Student: The site on this cyanobacterial 2'-5' RNA ligase family protein mixes positive and negative charges with histidines and aromatic rings. How does a small helical binder suit such a varied surface?

The target sequence is: MEKFIVYACPVGELNSQLELYFEISEIECGKNAAHKYMPHCTLTGFFEDELTSIPIYIKALNQALLKFTNPEISVLNITFKPEWHGLELYSPMLKQLVIDFAKTAKSPTRNQDLRLKNWLHLSLAYEFPAKQQEQLKKIAKQTINHRASVTWELRFYQRHSDASWTCHQSWELSG

The 75-residue starting binder is: MFDRLGLSPEEIEIARRAMEALREAYGWTDEQILELMADVFAVIRRKGWEASIDDFDEDEQPVIRKLRRVRRELQ

Computed backbone of the complex, before any changes:
């Protein structure tokens, strides 16, 4: 069984700022749980299926994108909570796209329902020691302008047991 | 609040305490926490309480960690 997930990933100036944030925060504070991932917004939870099922999911995502062309994703704000720092996002059309994807992605070898995410966000930091909270906030404020230019890609990823990723397909979401 | 999840009385108490911790730590709304708990309990039902942390995505991992901590404290 292979492990799959669907992300929306930023591209452009905001992504460059996010990558700098992750680099500087790792240098100054060490890794936290967010460093396990590229910058992303999670659309589904991890789901398991056989490698041969990949075309089923790509076809379902292609079909959803024909119905929901150019879903806009807005970055609302940057938020700092005691155990989580992140960007809060807004995209009702992207949520509808993912619901349609879940309805059409029928695989005979998947034995679980897809877990769809309704709260759209991009995590900057979590599972960090409490003493790092203010320094991580300072770094985020110095490196990230949440209003920076951005476009988005939809990506169908596989997560391997050695913590590596394979992107099986990406789609540009910009109009 | 937890009636739709089909939880035992013990699991309801575990979920209630974990919800309080998540609300404070992450600033999530009750609706957000309940949706994540539904997802997390779906994994627990399929794979058990001792499922690998890798069976959970990034949003689900804080939830299962707090649920497991509360469960240990009550046992």
């Amino acid at each position: 069984m292979e492990k799959f997930i669907v992300y929306a990933c930023p591209v452009g100036e905001l992504n460059s700022q996010l990558e700098l944030y992750f680099e500087i925060s790792e240098i100054e504070c060490g890794k936290n749980a967010a460093h396990k991932y590229m910058p992303h917004c999670t659309l589904t939870g991890f789901f398991e299926d056989e490698l041969t099922s990949i075309p089923i999911y790509i076809k379902a995502l292609n079909q959803a994108l024909l119905k929901f062309t150019n879903p806009e994703i807005s970055v609302l704000n940057i938020t700092f909570k005691p155990e989580w720092h992140g960007l809060e996002l807004y995209s009702p059309m992207l949520k509808q796209l993912v619901i349609d994807f879940a309805k059409t992605a029928k695989s005979p070898t998947r034995n679980q329902d897809l877990r769809l995410k309704n709260w759209l966000h991009l995590s900057l930091a979590y599972e960090f020691p409490a003493k790092q909270q203010e320094q991580l906030k300072k770094i985020a404020k110095q490196t990230i302008n949440h209003r920076a230019s951005v476009t988005w890609e939809l990506r169908f990823y596989q997560r391997h047991s050695d913590a590596s990723w394979t992107c099986h397909q990406s789609w540009e979401l910009s109009g | 609040m937890f009636d739709r999840l089909g939880l035992s009385p013990e699991e309801i108490e575990i979920a209630r305490r974990a919800m309080e911790a998540l609300r404070e730590a992450y600033g999530w709304t009750d609706e957000q926490i309940l949706e994540l708990m539904a997802d997390v309990f779906a994994v627990i039902r399929r794979k058990g309480w001792e499922a690998s942390i890798d069976d959970f995505d990034e949003d689900e991992q804080p939830v299962i960690r707090k649920l497991r901590r509360v469960r240990r404290e009550l046992q």

Tutor: We can examine that swap by swap, comparing each mutant with the baseline, the best design so far. Every effect rests on a prediction model, so structures and outcomes alike are computed rather than measured.

Student: Binder Glu60, in helix 3, forms salt bridges with target Arg115 and Lys117. What happens to affinity with Glu60Tyr?

Tutor: Predicted affinity falls sharply. The model cannot place this mutant with confidence, so its contacts are unknown. Losing a negative charge beside two positive ones is a plausible cause.

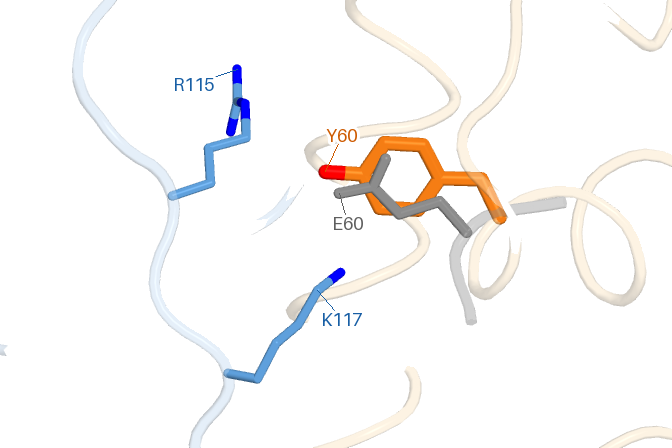
Glu60Tyr near target Arg115 and Lys117, with the old side chain gray, the new one orange and target residues blue. In every panel, a dashed line is a polar contact in that particular model; the text goes by what most predictions agree on, which may be fewer bonds.

Student: Which way does Glu60Asp, a shorter acid facing the same pair, shift affinity?

Tutor: Downward, in the prediction. Asp60 keeps the bridge to target Lys117 but loses Arg115, which pairs with binder Asp57 instead. Reach seems to matter as well as charge.

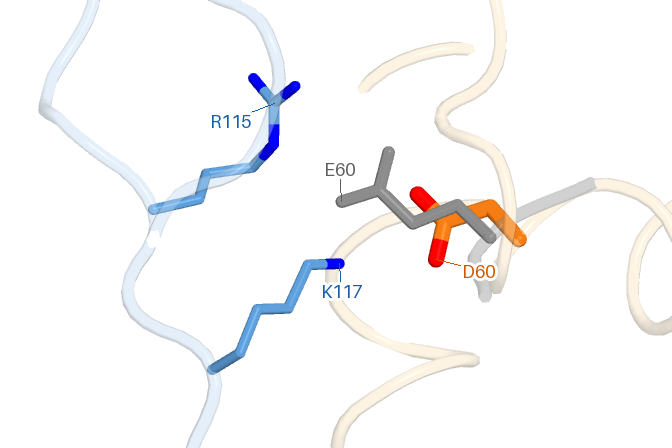
Glu60Asp with target Arg115 and Lys117.

Student: Asp57, in the binder loop before helix 3, lies against target Gly45 and Phe46 and pairs with Lys117. Is Asp57Ile worth keeping?

Tutor: No, predicted binding declines steeply. Isoleucine still touches Gly45 and Phe46 but cannot form the salt bridge, which suggests that packing alone is insufficient here.

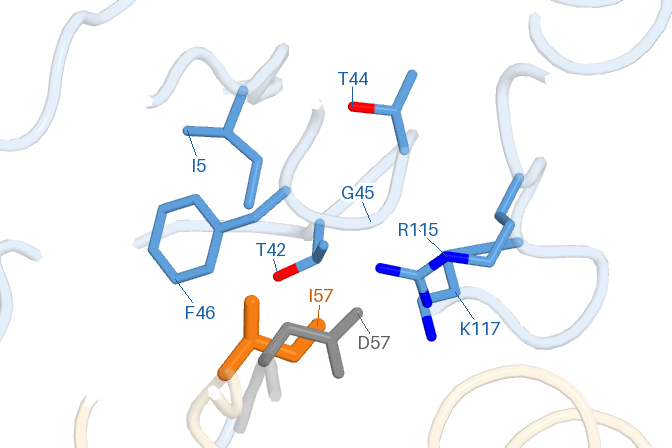
Asp57Ile with target Gly45, Phe46, Lys117 and their neighbours.

Student: Binder Arg46, in helix 2, touches and hydrogen-bonds to target Gln112, close to the like charge of Arg115. What does Arg46Gln do?

Tutor: Predicted affinity holds steady. Glutamine keeps the Gln112 contacts and adds a hydrogen bond to target Asn111. Either long polar side chain appears to serve, and the baseline stays.

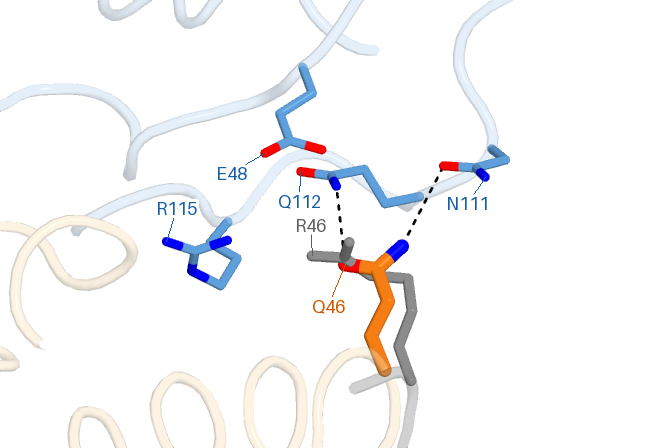
Arg46Gln with target Asn111, Gln112 and Arg115.

Student: Binder loop residue Asp54 makes a backbone hydrogen bond with target Lys3. Which direction does Asp54Glu take affinity?

Tutor: Neither; it is likely unchanged. The bond persists, as one would expect of a backbone contact that depends little on side-chain length.

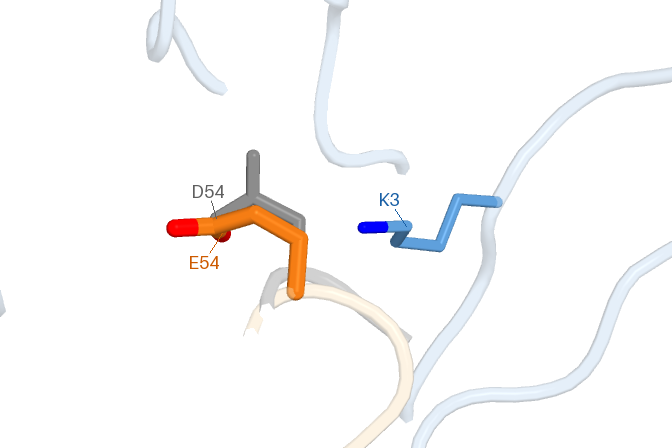
Asp54Glu with target Lys3.

Student: Binder Lys66, in helix 3, forms a salt bridge with target Glu83. Would Lys66Tyr be worth adopting?

Tutor: Not especially; modelled binding barely changes. Tyrosine hydrogen-bonds to Glu83, apparently an adequate substitute for the charge pair.

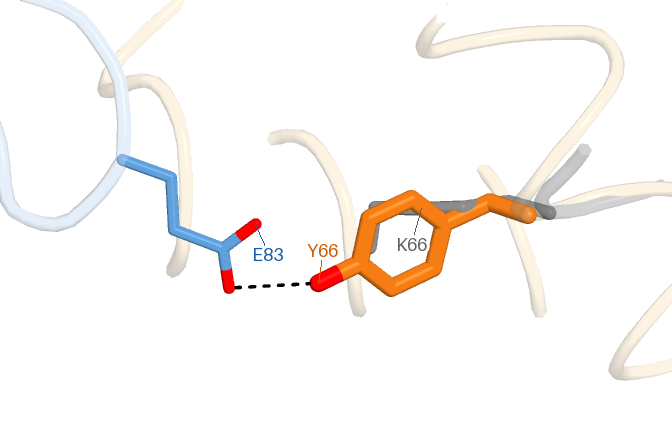
Lys66Tyr with target Glu83.

Student: Binder Glu24, in helix 1, only grazes target Pro82. What happens with Glu24Gln?

Tutor: Computed affinity stays level. Glutamine is just as peripheral, so the charge here probably matters little.

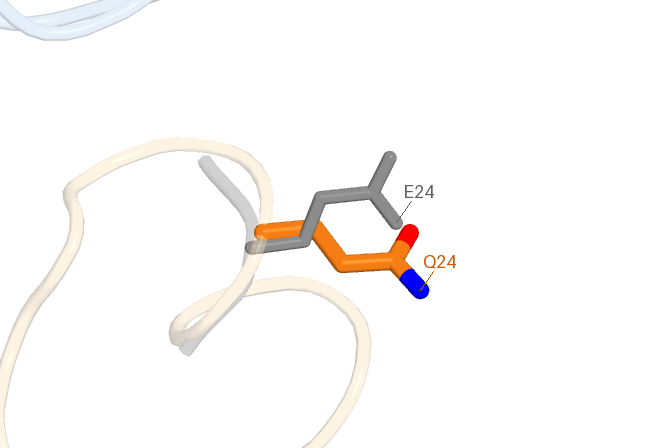
Glu24Gln, with no target residue close enough to draw.

Student: Binder loop residue Glu58 rests against target Tyr37 and Tyr126 and hydrogen-bonds to His40 and Ser123. Where does Glu58Trp send affinity?

Tutor: Far downward, by prediction. Tryptophan touches both tyrosines and target Ala33 but makes neither hydrogen bond, and binder Val43 and Arg46 lose their packing. The big ring may crowd a spot that suits a polar group.

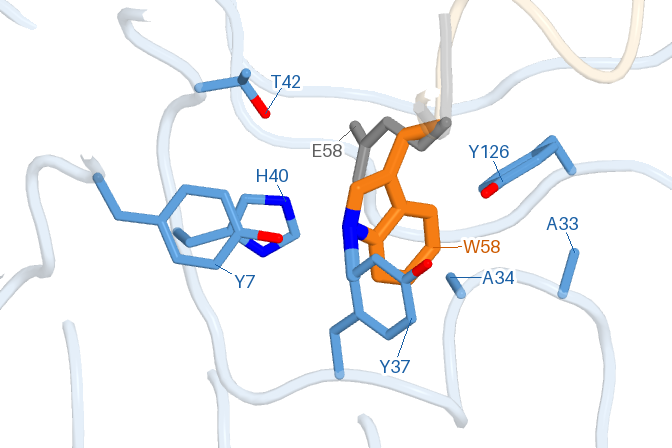
Glu58Trp with target Ala33, Tyr37, His40, Tyr126 and their neighbours.

Student: Binder Gln32, in helix 2, leans on target Trp119. Is Gln32Arg worth keeping?

Tutor: Not particularly; predicted binding is much the same. Arginine lies against that ring too, so the contact seems indifferent to the added charge.

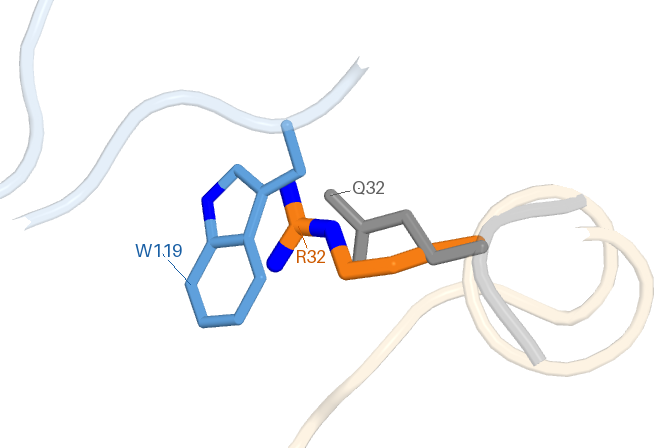
Gln32Arg with target Trp119.

Student: Binder Asp39, also in helix 2, touches target Arg115 and forms a salt bridge with Lys117. What happens with Asp39Gln?

Tutor: Predicted affinity rises, and this mutant becomes the baseline. Gln39 still touches Arg115 and now hydrogen-bonds to Lys117 and the backbone of target Leu116. Elsewhere, binder Glu35 bonds to the target's Asn118 backbone, Gln61 bonds to Lys36, and Pro62 meets Tyr126. The longer amide, which can both donate and accept hydrogen bonds, probably fits this target loop better than the short acid.

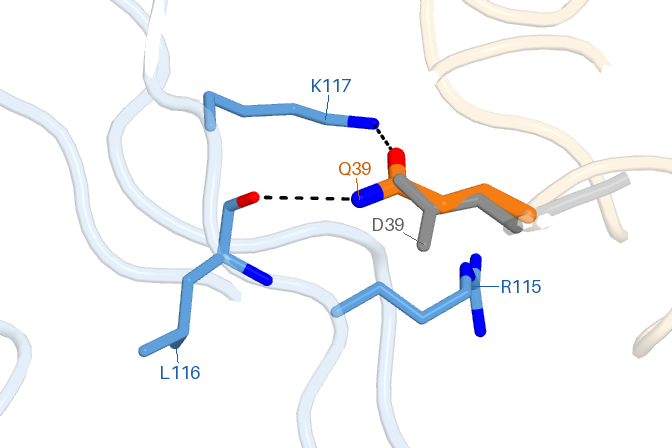
Asp39Gln with target Arg115, Leu116 and Lys117.

Student: Binder Arg65, in helix 3, touches and pairs with target Glu127, near the positive Lys36. Which way does Arg65Lys move affinity?

Tutor: Neither way appreciably, in the model. Lysine keeps the Glu127 contacts and avoids the close approach to Lys36. Either positive residue seems adequate, so arginine stays.

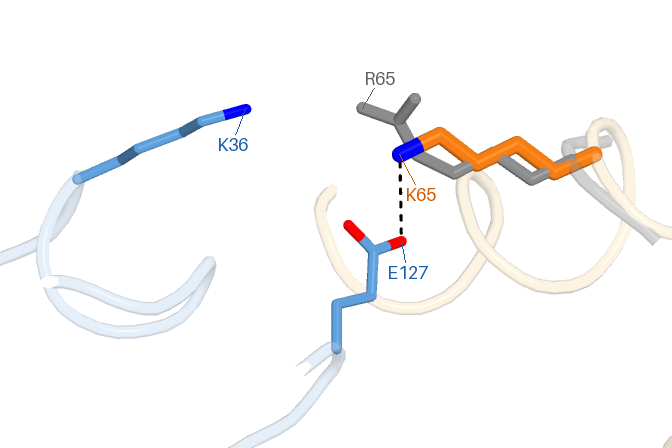
Arg65Lys with target Lys36 and Glu127.

Student: Binder Gln39 touches target Arg115 and bonds to Leu116 and Lys117. Would Gln39Asn be worth adopting?

Tutor: No, predicted binding drops a long way. Asparagine touches Arg115 but loses both hydrogen bonds, and contacts rearrange around binder Asp57 and Asp59. One carbon shorter, it probably cannot reach, and unlike aspartate it has no charge to offer Lys117.

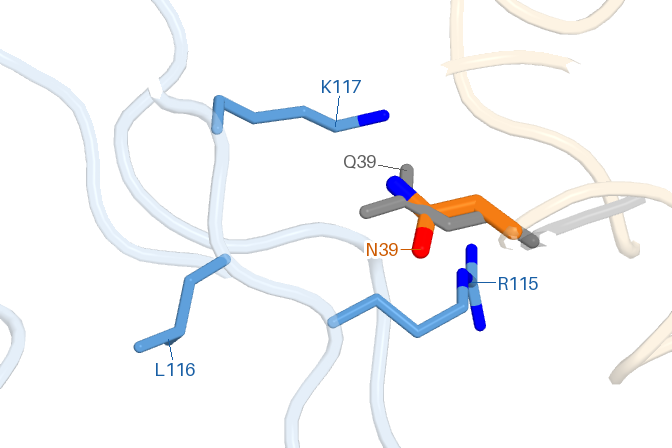
Gln39Asn with target Arg115, Leu116 and Lys117.

Student: Gly27, in the binder loop after helix 1, just brushes target Lys81. What does Gly27Gln do?

Tutor: Predicted affinity falls. Gln27 gains a backbone hydrogen bond with Lys81 and lies against it and Pro82, while binder Pro62 loses target Tyr126. These contacts don't readily explain the decline; perhaps the turn needs glycine's flexibility.

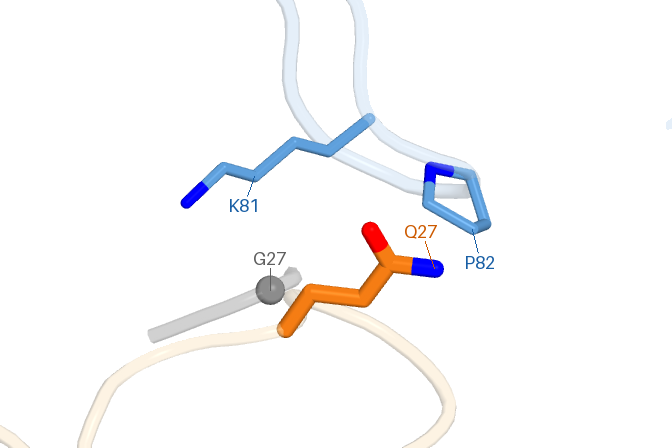
Gly27Gln with target Lys81 and Pro82.

Student: Binder Glu60 still bridges target Arg115 and Lys117. In which direction does Glu60Leu shift affinity?

Tutor: Steeply downward, the model predicts. Leucine hardly reaches either residue, and although binder Asp57 and Asp59 pick up salt bridges to them, several hydrogen bonds disappear elsewhere. Together with tyrosine and aspartate, this suggests the position needs both a negative charge and glutamate's length.

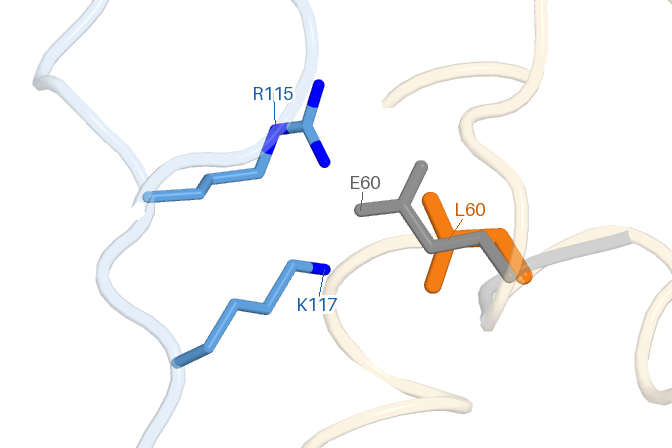
Glu60Leu with target Arg115 and Lys117.

Student: Binder Val43, in helix 2, sits against target Arg115. Is Val43Ala worth keeping?

Tutor: No, modelled binding declines. Alanine makes no lasting target contact, and binder Asp57 loses its touch on Gly45. Valine's extra carbons probably help support the arginine side chain.

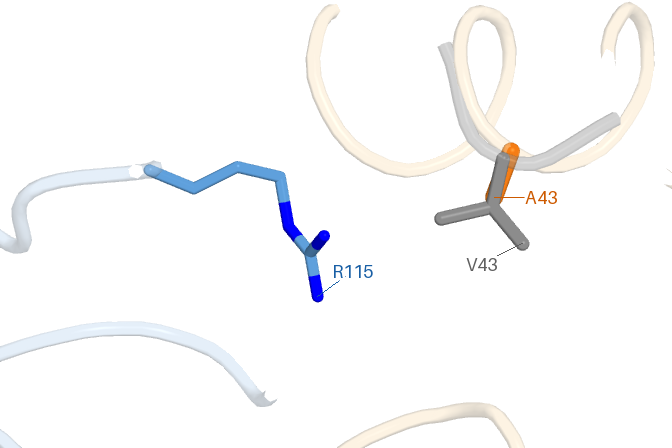
Val43Ala with target Arg115.

Student: Binder Ala25, in helix 1, touches target Glu83, and their backbones share a hydrogen bond. What happens with Ala25Gly?

Tutor: Predicted affinity rises, so Gly25 joins Gln39 in the baseline. The backbone bond remains while the packing goes. The contacts offer no clear explanation, though removing the methyl group might let the backbones settle more comfortably.

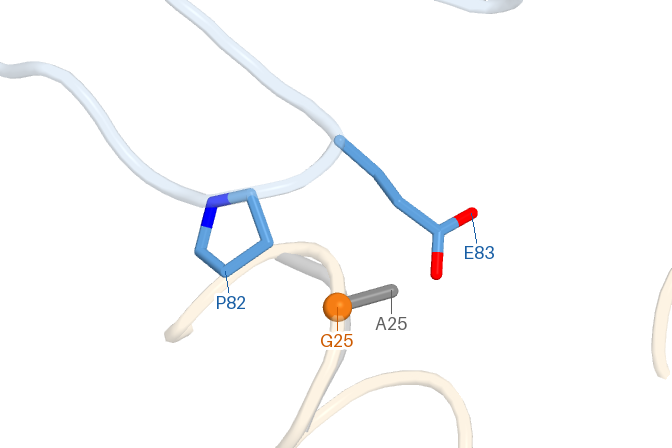
Ala25Gly with target Pro82 and Glu83.

Student: In this baseline, binder Glu58 touches target Tyr37 and Tyr126 and hydrogen-bonds to His40. Which way does Glu58Ser shift affinity?

Tutor: Upward, in the prediction, and Ser58 is carried forward. Serine gives up Tyr126 but keeps Tyr37 and the His40 bond, while binder Trp28 gains contact with target Trp84. Set beside the tryptophan mutant, this suggests that the spot favors a small hydrogen-bonding group and needs no charge.

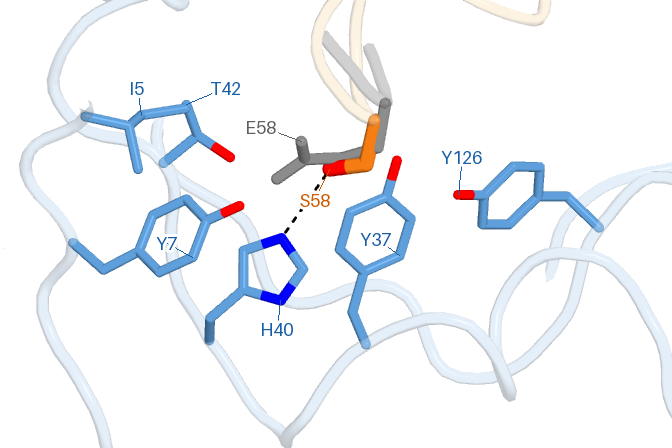
Glu58Ser with target Tyr37, His40, Tyr126 and their neighbours.

Student: Binder loop residue Phe56 makes only glancing contact with target Phe46. Would Phe56Tyr be worth adopting?

Tutor: Not especially; predicted binding hardly moves. Tyrosine's contact is equally faint, and its hydroxyl apparently finds no target partner, so phenylalanine stays.

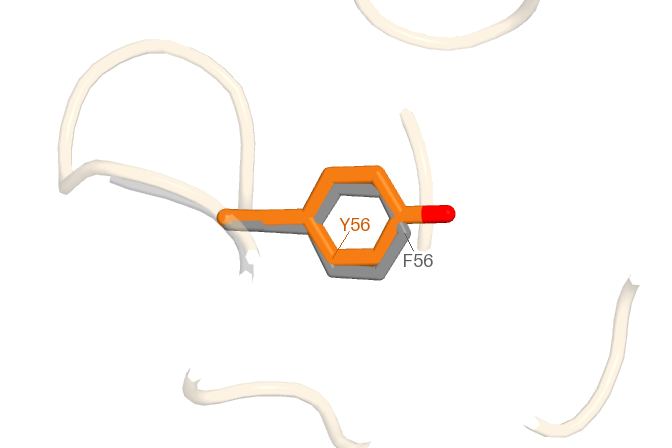
Phe56Tyr, with no target residue close enough to draw.

Student: Which design comes out best overall?

Tutor: The one carrying Ala25Gly + Asp39Gln + Glu58Ser. It is predicted to bind far better than the starting design, and its interface is modelled with confidence.

Its sequence is: MFDRLGLSPEEIEIARRAMEALREGYGWTDEQILELMAQVFAVIRRKGWEASIDDFDSDEQPVIRKLRRVRRELQ

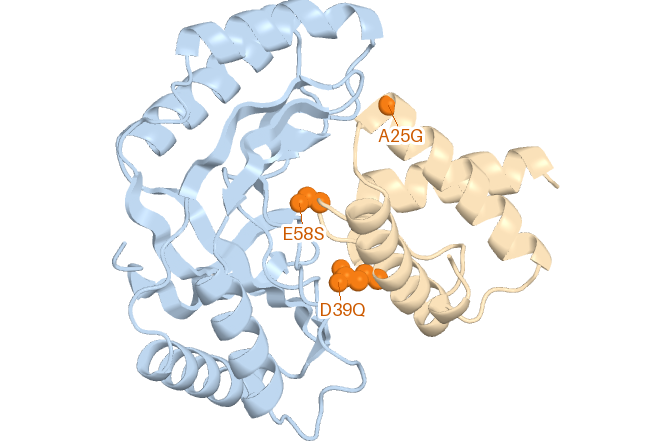
The whole final complex, with the target pale blue, the binder pale orange and side chains that differ from the start as orange spheres.

Student: So what does this target want from a binder?

Tutor: Above all, the predictions favor well-matched partners for the target loop from Arg115 to Lys117. On the binder, that means Glu60 bridging both positive charges, Asp57 pairing with Lys117, Gln39 reaching Lys117 and the Leu116 backbone, and Val43 resting against Arg115. They also favor a small polar serine at binder position 58, facing target Tyr37 and His40, and glycines at binder positions 25 and 27.

Binder Tyr26 and Trp28 lie against the target's aromatic rings, and Glu35 and Asp59 bond to target Asn118 and His121, but no swap tests their importance. Binder positions 24, 32, 46, 54, 56, 65 and 66 each tolerate the one alternative tried, without a predicted gain.

The predictions argue against replacing the binder's acids at 57 and 60 with hydrophobic residues, shortening its side chains at 39, 43 and 60, or adding bulk at 27 and 58.